# Side-chain replacements in an antibody Fv against an Arthrobacter monooxygenase

The target, antibiotic biosynthesis monooxygenase from Arthrobacter: METSAYAIVHFFPGGTKDQYEASVAAAHPGEGQRPPGQIFHAAGPSDGGWRVIAIHESKESWESFRDSTLMPLLQKGVEGGFTTMPEATEIPLHNLLM

The starting antibody Fv: VH: EVQLVQSGAEVKKPGESLKISCKGSGYGFSNMTIGWVRQMPGKGLEWMGMISIGDGLEYYSEKFKVQVTISADKSISTAYLQWSSLKASDTAMYYCARLAQSRVDNKDYWGQGTLVTVSS VL: DIVMTQTPLSLSVTPGQPASISCRSSQSLLQSGGNTKVHWYLQKPGQSPQLLIYEVSNRASGVPDRFSGSGSGTDFTLKISRVEAEDVGVYYCMQFTIVNTTFGQGTKVEIK

Folding the sequences together gives this model.
């Protein structure tokens, strides 16, 4: 169990599978690979949109990925990707069992 | 229903600091993105930047990037706009807003505005 | 930044007559995925802005059907089929592309 693990849940209102796949293709290092420091990734349709659940080894790991990869892509825009800011819910994890 | 309530009007002198607030209520506020909009006297609306309440991530338009600080306190459902040293040109009405996101999330919420007057 | 240019900046309209406001962006706002985030707002005297039209052509809840929006690419239009006294105020177009949001300079609509 790692008490420094950090979860971030993003909800994209009106988001679609195709938008998600385009966004992941731009943001992740390769097919089936997670960004450095990301220990869990899951995503699917939810509540008329798309929800992404990621767990990083620490908040600092998440912030590193966010600032170095996600922010530049959001500012530039990803063709076919998500077009709105997601709703974000952070969870500094107390317990992680996988 | 979401409601945004801003702090009251401010009268300040050049060089003073100021932090104004935008307190939200209603379901889902802590996961929202809140923007700030300036309106100088007799002028139009200008987008300043925004903050994701859920993780504190902030964005600034280029014009305001070094002029203000946007922040939030999720525990009290409040976003902030802050100046370290006010100028007379900061005299304006300031609105906070949550903009419509999609066809299924298609409602705007605007605060009532906070008038900031900076005079020597 | 994307510049949104409105014309005209001021408009005097006889009650019951149509009005049209143009908004042009400095670059194309066509987006993959189908949604162009151009919104129209009305700010009545002494009030906060209120959303009229979202995503080019969709009326916000409670907005009368005399308001309509259209456009694509760089050119967008708000039309009021029959101006009423309650329609006075300043109209703004706005584009919203994730973190890059900009307003037009506004169009003041008055009754003559």
């Amino acid at each position: 169990m790692e008490t420094s693990a950090y979860a971030i849940v993003h909800f994209f209102p009106g988001g679609t599978k195709d938008q998600y796949e385009a966004s992941v293709a731009a943001a992740h290092p390769g097919e089936g690979q997670r960004p450095p420091g990301q220990i869990f990734h899951a995503a699917g349709p939810s509540d008329g949109g798309w929800r992404v659940i990621a767990i990083h080894e620490s908040k600092e790991s998440w912030e590193s990925f966010r600032d170095s990869t996600l922010m530049p892509l959001l500012q530039k825009g990803v063709e076919g990707g998500f077009t709105t800011m997601p709703e974000a819910t952070e969870i500094p994890l107390h317990n992680l069992l996988m | 229903e979401v409601q945004l309530v801003q702090s009251g009007a401010e009268v300040k002198k050049p060089g003073e600091s100021l932090k104004i607030s935008c307190k939200g209520s209603g379901y889902g506020f802590s996961n929202m993105t809140i923007g700030w909009v300036r309106q100088m006297p007799g002028k139009g609306l200008e987008w300043m930047g925004m903050i994701s309440i859920g993780d504190g991530l902030e964005y600034y338009s280029e014009k305001f990037k070094v002029q203000v600080t946007i922040s939030a306190d999720k525990s009290i459902s409040t976003a902030y706009l802050q100046w370290s040293s006010l100028k007379a040109s900061d005299t304006a009405m300031y609105y906070c807003a949550r903009l419509a996101q999609s066809r299924v999330d298609n409602k705007d919420y605007w605060g009532q505005g906070t008038l900031v007057t900076v005079s020597s | 930044d994307i510049v949104m240019t409105q014309t005209p900046l001021s408009l005097s309209v006889t009650p019951g007559q149509p009005a049209s406001i143009s908004c042009r962006s400095s670059q194309s706002l066509l987006q993959s995925g189908g949604n162009t985030k151009v919104h129209w707002y009305l700010q009545k005297p002494g009030q906060s802005p209120q959303l009229l039209i979202y995503e080019v052509s969709n009326r916000a809840s409670g907005v009368p059907d005399r308001f309509s929006g259209s456009g694509s690419g760089t050119d967008f239009t708000l039309k009021i089929s029959r101006v009423e006294a309650e329609d006075v105020g300043v109209y703004y177009c706005m584009q919203f592309t994730i973190v890059n949001t900009t307003f037009g300079q506004g169009t003041k609509v008055e009754i003559k």

The site includes strand residues such as His10, Pro13 and Glu87 through Glu90, a loop carrying Thr83 through Pro86, and a helical surface bearing Arg66, Leu70, Met71 and Leu74. Binder residues are always labelled heavy-chain or light-chain, and unlabelled residues belong to the target. Numbering runs sequentially along each chain and follows no antibody scheme.

All structures and binding effects here come from computation, not measurement. Each mutant is compared with the parent sequence, meaning the best design so far.

## The heavy-chain loops and CDR-L1

The prediction for heavy-chain D105Y with light-chain G33N gives their effect on binding as strongly favorable. The starting design has no reliable placement, so there are no old contacts to compare. The new CDR-H3 tyrosine rests against Pro13 and Glu87 and hydrogen-bonds to the latter, while the CDR-L1 asparagine only grazes Gln19. A ring bearing a hydrogen-bond donor plausibly suits a glutamate neighbor better than aspartate does, although the replacements are not tested separately. Both are carried forward.

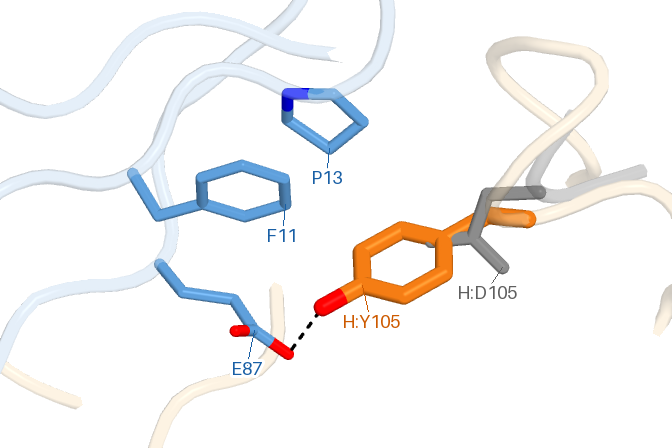
Heavy-chain D105Y beside Phe11, Pro13 and Glu87, with the old side chain gray, the new one orange and target residues blue. Only one of the repeated predictions is pictured each time, with dashes for its possible hydrogen bonds; some don't hold up in repeat predictions, and the text doesn't count them.

Note that heavy-chain E58T improves predicted affinity for the target. In CDR-H2, the glutamate lies against Met71, whereas the threonine only brushes Met71 and Leu74. These contacts do not explain the gain, though shedding a negative charge beside a nonpolar surface may help. The threonine joins the parent sequence.

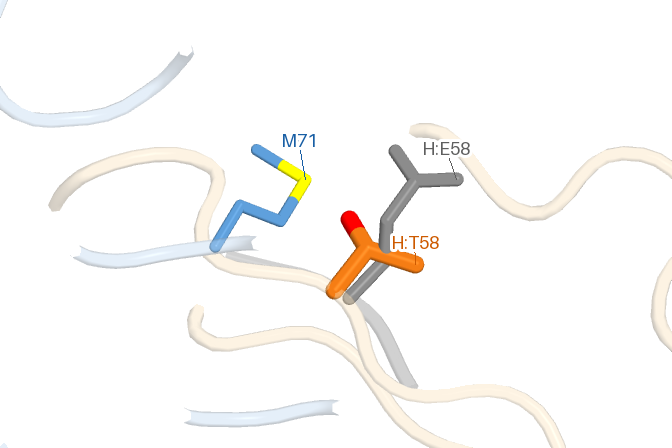
Heavy-chain E58T beside Met71.

Predicted affinity after heavy-chain N31D and M32K is improved. In CDR-H1, the methionine has no lasting contact, but the lysine forms a salt bridge with Glu87. The asparagine's hydrogen bond to Thr89 gives way to a backbone-to-backbone bond between the aspartate and Ala88, although the new carboxylate sits near the like charge of Glu87.

Elsewhere, heavy-chain Gln101 gains contact with Met85, while heavy-chain Tyr105 leaves Phe11 and light-chain Val99 leaves Gly77. The new bonds may outweigh the repulsion and lost packing, and both replacements are kept.

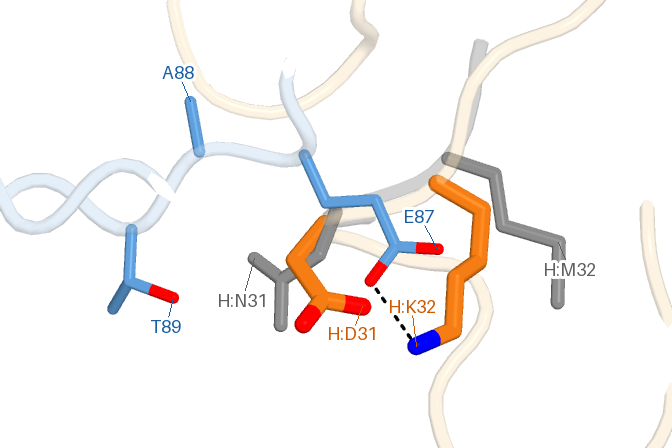
Heavy-chain N31D and M32K with Glu87, Ala88 and Thr89.

## The surface around Leu74

Following light-chain I98V, modelled binding is reduced. Both side chains sit in CDR-L3 against Leu74, Thr83, Thr84 and Met85. The valine adds a backbone hydrogen bond with Thr83 and heavy-chain Tyr105 regains Phe11, but heavy-chain Gln101 loses its packing against Met85. Being one carbon smaller, valine probably fills this space less well, and isoleucine stays.

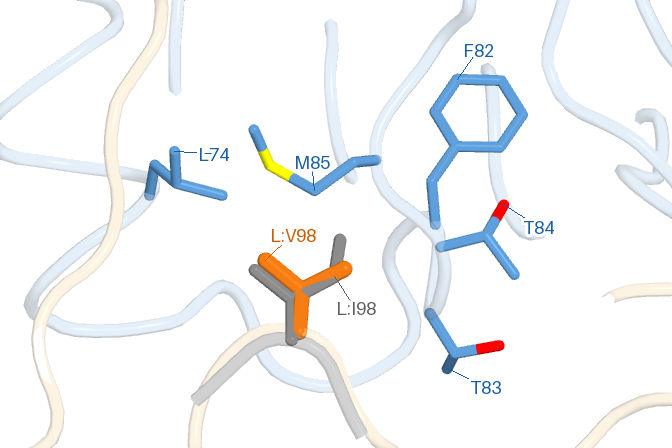
Light-chain I98V among Leu74 and Phe82 through Met85.

When it comes to heavy-chain Y59H with light-chain I98V, predicted binding gets much worse. In the parent sequence, the CDR-H2 tyrosine lies against Leu74 and Gln75, but the mutant cannot be placed reliably. Since the valine alone costs less, the histidine probably adds to the damage, perhaps because its smaller, more polar ring covers Leu74 poorly.

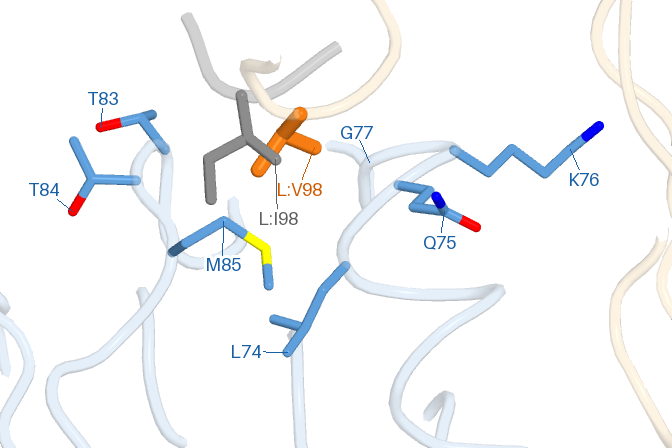
Light-chain I98V with Leu74 through Gly77 and Thr83 through Met85.

## Around Met85 and Glu87

For heavy-chain K32Q, the computed effect on binding is strongly unfavorable. Glutamine gives up the lysine's salt bridge to Glu87 and finds no stable partner. The bridge from heavy-chain Arg98 to Glu87 also goes, as do the bond from heavy-chain Asp31 to Ala88 and the contact of light-chain Val99 with Lys76. Glutamine is long and polar but neutral, which suggests that positive charge matters here.

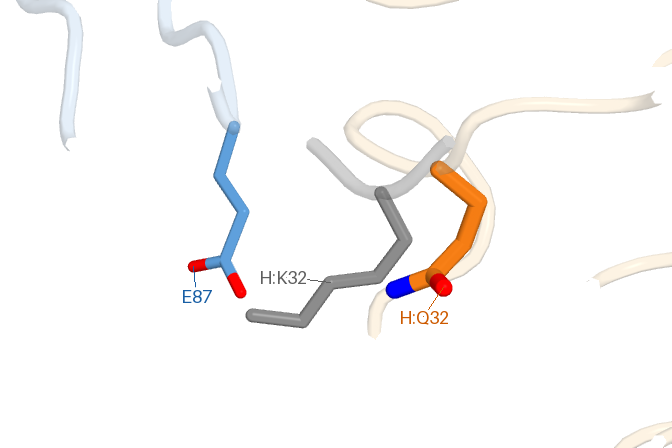
Heavy-chain K32Q beside Glu87.

Note that heavy-chain K32Y greatly weakens predicted affinity. Tyrosine cannot reproduce the salt bridge to Glu87, and no dependable model of the complex emerges. Designs with methionine, glutamine or tyrosine here all trail the lysine-bearing parent sequence, consistent with a need for the charge.

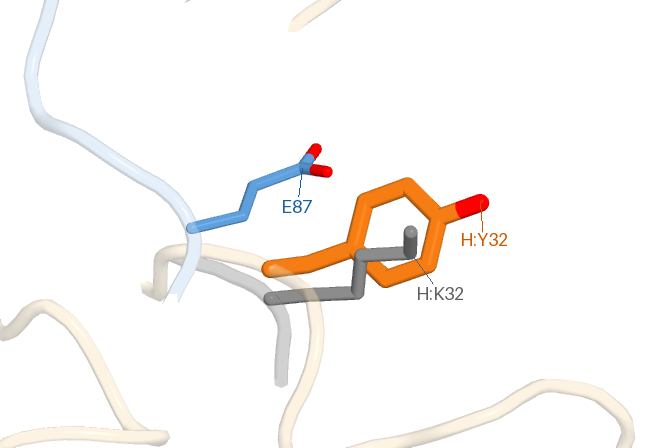
Heavy-chain K32Y near Glu87, laid onto the pose of the parent sequence.

Expected affinity after heavy-chain Q101L and Y105F is reduced. In CDR-H3, leucine keeps the glutamine's contact with Thr84 but neither packs against Met85 nor bonds to its backbone. Phenylalanine, lacking the tyrosine hydroxyl, holds neither Glu87 nor Pro13. New light-chain contacts with Gly77, Thr83 and Thr84 do not compensate. Both replacements remove hydrogen-bonding groups, a likely cost that cannot be divided between them.

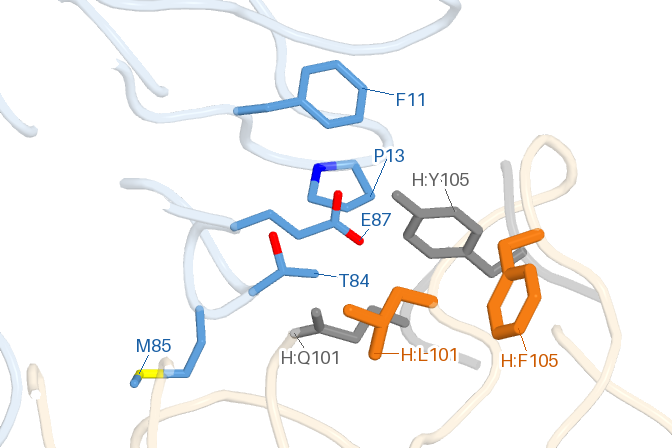
Heavy-chain Q101L and Y105F with Phe11, Pro13, Thr84, Met85 and Glu87.

Following heavy-chain T33L and light-chain I98D, predicted binding is sharply reduced. Both original residues touch Met85, and the mutant's placement is uncertain. Aspartate would bring a charge into the nonpolar space between Leu74 and Met85, while leucine might crowd the CDR-H1 side. Either could be responsible.

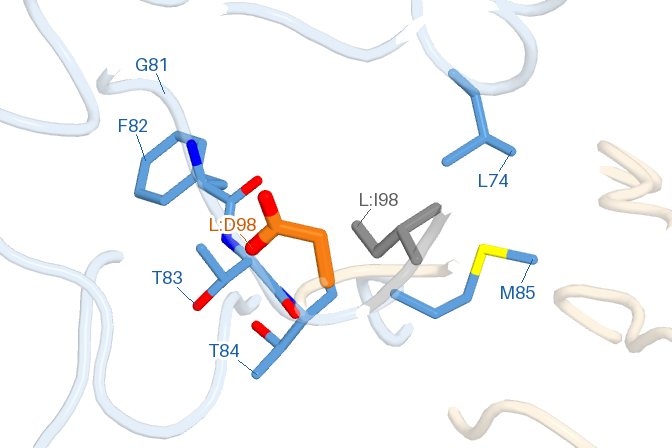
Light-chain I98D near Leu74 and Gly81 through Met85, laid onto the pose of the parent sequence.

When it comes to heavy-chain G54H with Y105K, modelled binding gets much worse. In the parent sequence, the CDR-H2 glycine just reaches Ala88 and Glu90, and the tyrosine covers Pro13 and Glu87. The mutant yields no trustworthy structure, so crowding by histidine and loss of the tyrosine ring remain possibilities. Adding a positive charge near Glu87 is evidently no guarantee of a gain.

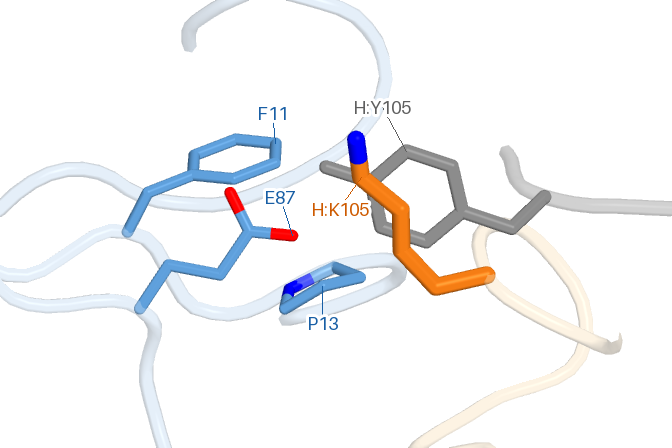
Heavy-chain Y105K with Phe11, Pro13 and Glu87.

## Along the loop from Thr83 to Pro86

The prediction for heavy-chain S52R with light-chain K37T is strongly unfavorable for binding. The CDR-H2 arginine keeps the serine's contact with Met85 and its bond to the Pro86 backbone, and also reaches His10 and Ala88. In CDR-L1, threonine loses the lysine's hydrogen bond to Thr83.

The surroundings shift too. Heavy-chain Asp55 trades its His10 bond for Ile8 packing and an Arg66 salt bridge, while heavy-chain Thr33 and heavy-chain Met50 both leave Met85. The new contacts apparently cannot repay what is lost along the loop.

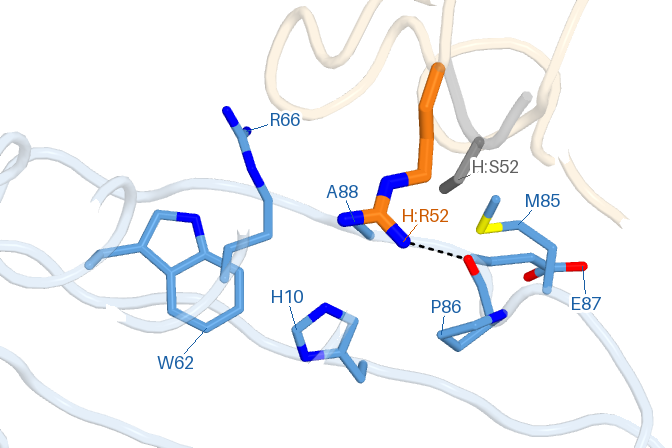
Heavy-chain S52R with His10, Trp62, Arg66 and Met85 through Ala88.

Note that heavy-chain M50L with light-chain Q31Y greatly weakens computed affinity. The CDR-H2 leucine still touches Met85 and the CDR-L1 tyrosine still touches Thr83, but the glutamine's hydrogen bond to Thr83 is gone. Light-chain Ile98 gains a backbone bond there, while the heavy chain loses hydrogen bonds to Pro86 and Ala88 and packing against Trp62. The altered shapes may disturb the alignment those bonds require.

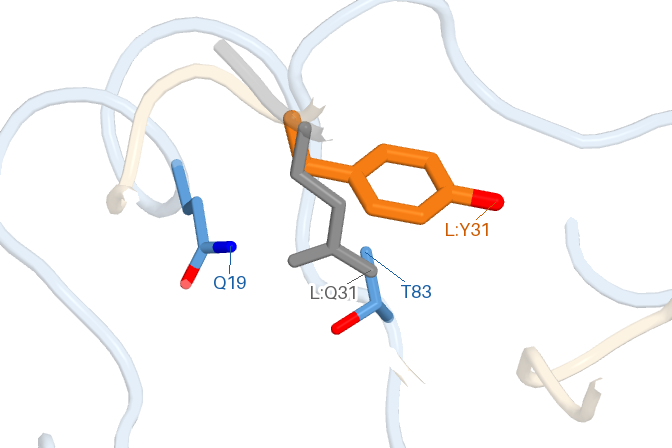
Light-chain Q31Y with Gln19 and Thr83.

Predicted affinity after heavy-chain S52K and R98I is greatly reduced. In the parent sequence, the serine bonds to the Pro86 backbone and the CDR-H3 arginine pairs with Glu87. The mutant has no reliable placement, leaving the cause open. Both mutants with a long, positive side chain in place of this serine fare poorly, but each carries another replacement.

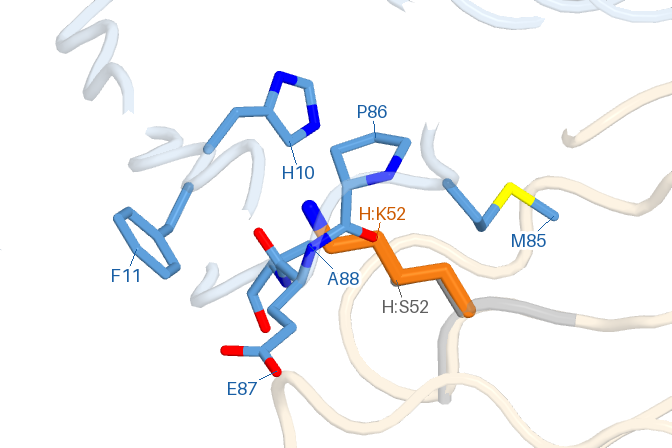
Heavy-chain S52K near His10, Phe11 and Met85 through Ala88, laid onto the pose of the parent sequence.

Following heavy-chain T33V, modelled binding is enhanced. The CDR-H1 valine keeps the threonine's contact with Met85 and adds packing against Glu87. Exchanging a hydroxyl for a methyl preserves the branched shape and probably suits the nonpolar methionine better. The gain comes even though heavy-chain Arg98 loses its Glu87 salt bridge and light-chain Val99 leaves Lys76. Valine enters the parent sequence.

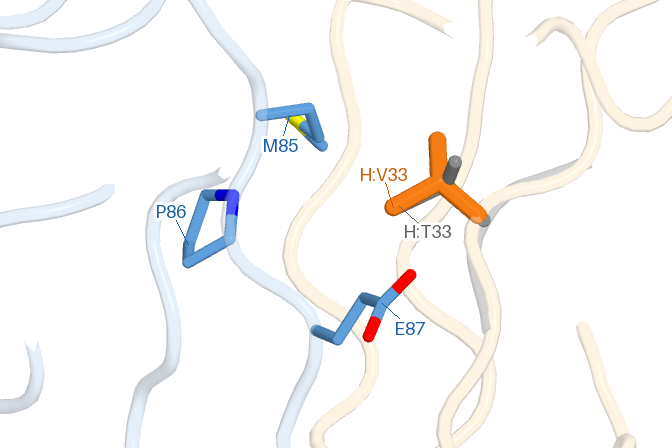
Heavy-chain T33V with Met85, Pro86 and Glu87.

## CDR-H2 and the helical surface

When it comes to heavy-chain T58K, predicted binding stays about where it is. Threonine skims Met71, Leu74 and Gln75, whereas lysine settles against Met71, as the earlier glutamate does. That contact therefore seems to matter less than avoiding a negative charge. The parent sequence keeps threonine.

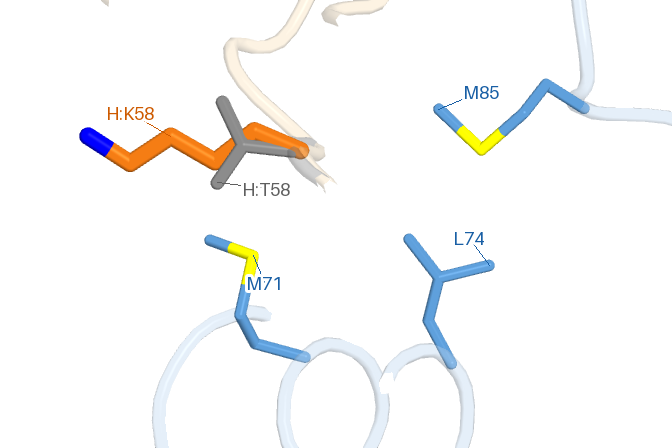
Heavy-chain T58K with Met71, Leu74 and Met85.

For heavy-chain D55Y with Q101R, the computed effect on binding is strongly unfavorable. The aspartate hydrogen-bonds to His10, bonds through its backbone to Arg66, and fits against Trp62, Ala88 and Glu90. The glutamine holds the Met85 backbone. Larger side chains may not fit these settings, but the modelled complex is too uncertain to tell.

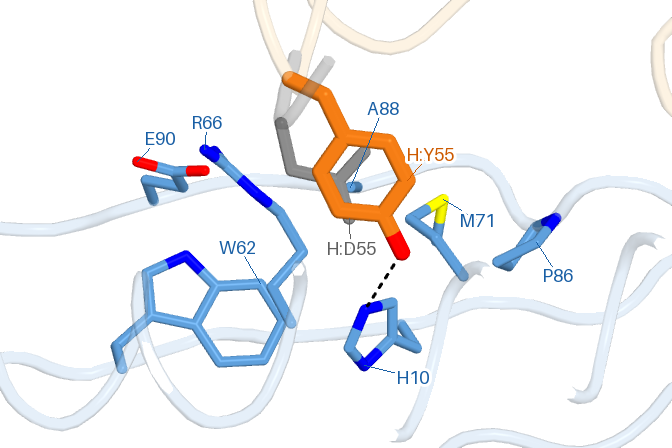
Heavy-chain D55Y with His10, Trp62, Arg66, Met71, Pro86, Ala88 and Glu90.

Note that heavy-chain L57I with light-chain N33F greatly weakens expected affinity. Isoleucine keeps the leucine's contacts with Arg66, Leu70 and Met71 but exchanges Leu74 for Met85. The asparagine only brushes Gly14, Thr16 and Gln19, whereas phenylalanine lies against Thr83. Light-chain Gln31 loses its hold on Thr83, and heavy-chain Val104 leaves Pro13. The ring may displace a useful neighbor, though the altered branching could also contribute.

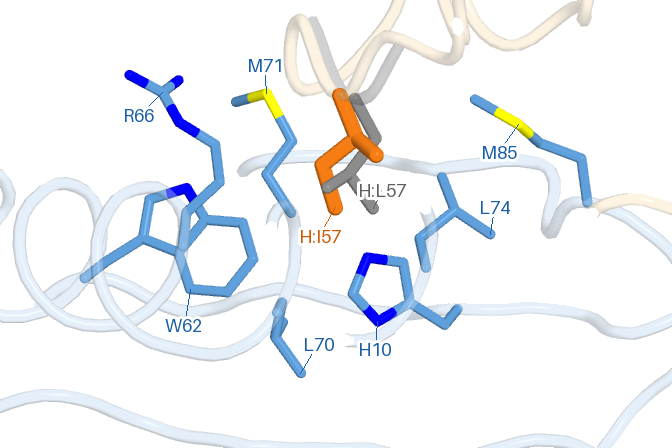
Heavy-chain L57I with His10, Trp62, Arg66, Leu70, Met71, Leu74 and Met85.

## The whole interface

The best design carries heavy-chain N31D, M32K, T33V, E58T and D105Y with light-chain G33N, and is predicted to bind far better than the start, with a confidently modelled interface.

Its sequence: VH: EVQLVQSGAEVKKPGESLKISCKGSGYGFSDKVIGWVRQMPGKGLEWMGMISIGDGLTYYSEKFKVQVTISADKSISTAYLQWSSLKASDTAMYYCARLAQSRVYNKDYWGQGTLVTVSS VL: DIVMTQTPLSLSVTPGQPASISCRSSQSLLQSNGNTKVHWYLQKPGQSPQLLIYEVSNRASGVPDRFSGSGSGTDFTLKISRVEAEDVGVYYCMQFTIVNTTFGQGTKVEIK

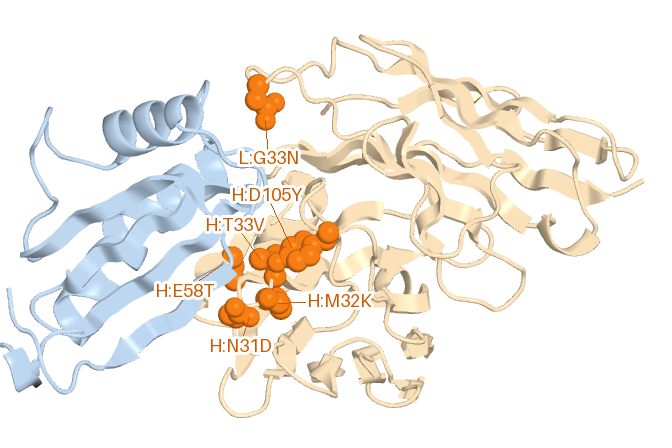
The final complex, with the target pale blue, the binder pale orange and side chains that differ from the start as orange spheres.

Around Glu87, the predictions favor a positive lysine at heavy-chain position 32 and, on evidence from paired replacements, a tyrosine at heavy-chain 105 that donates a hydrogen bond and covers Pro13. Around Met85, they favor closely fitted nonpolar side chains, namely valine at heavy-chain 33 and isoleucine at light-chain 98. At heavy-chain 58, on the rim, threonine or lysine is preferred to glutamate.

Other preferences are less certain because those residues change only in pairs. The predictions favor keeping heavy-chain Met50 against Met85, and heavy-chain Leu57 and heavy-chain Tyr59 against Leu74. They also favor the hydrogen bonds from heavy-chain Ser52 to Pro86, heavy-chain Asp55 to His10, heavy-chain Gln101 to Met85, and light-chain Gln31 to Thr83. They argue against neutralizing the lysine beside Glu87, shrinking or charging the side chain between Leu74 and Met85, and putting bulky residues where compact polar ones already make hydrogen bonds.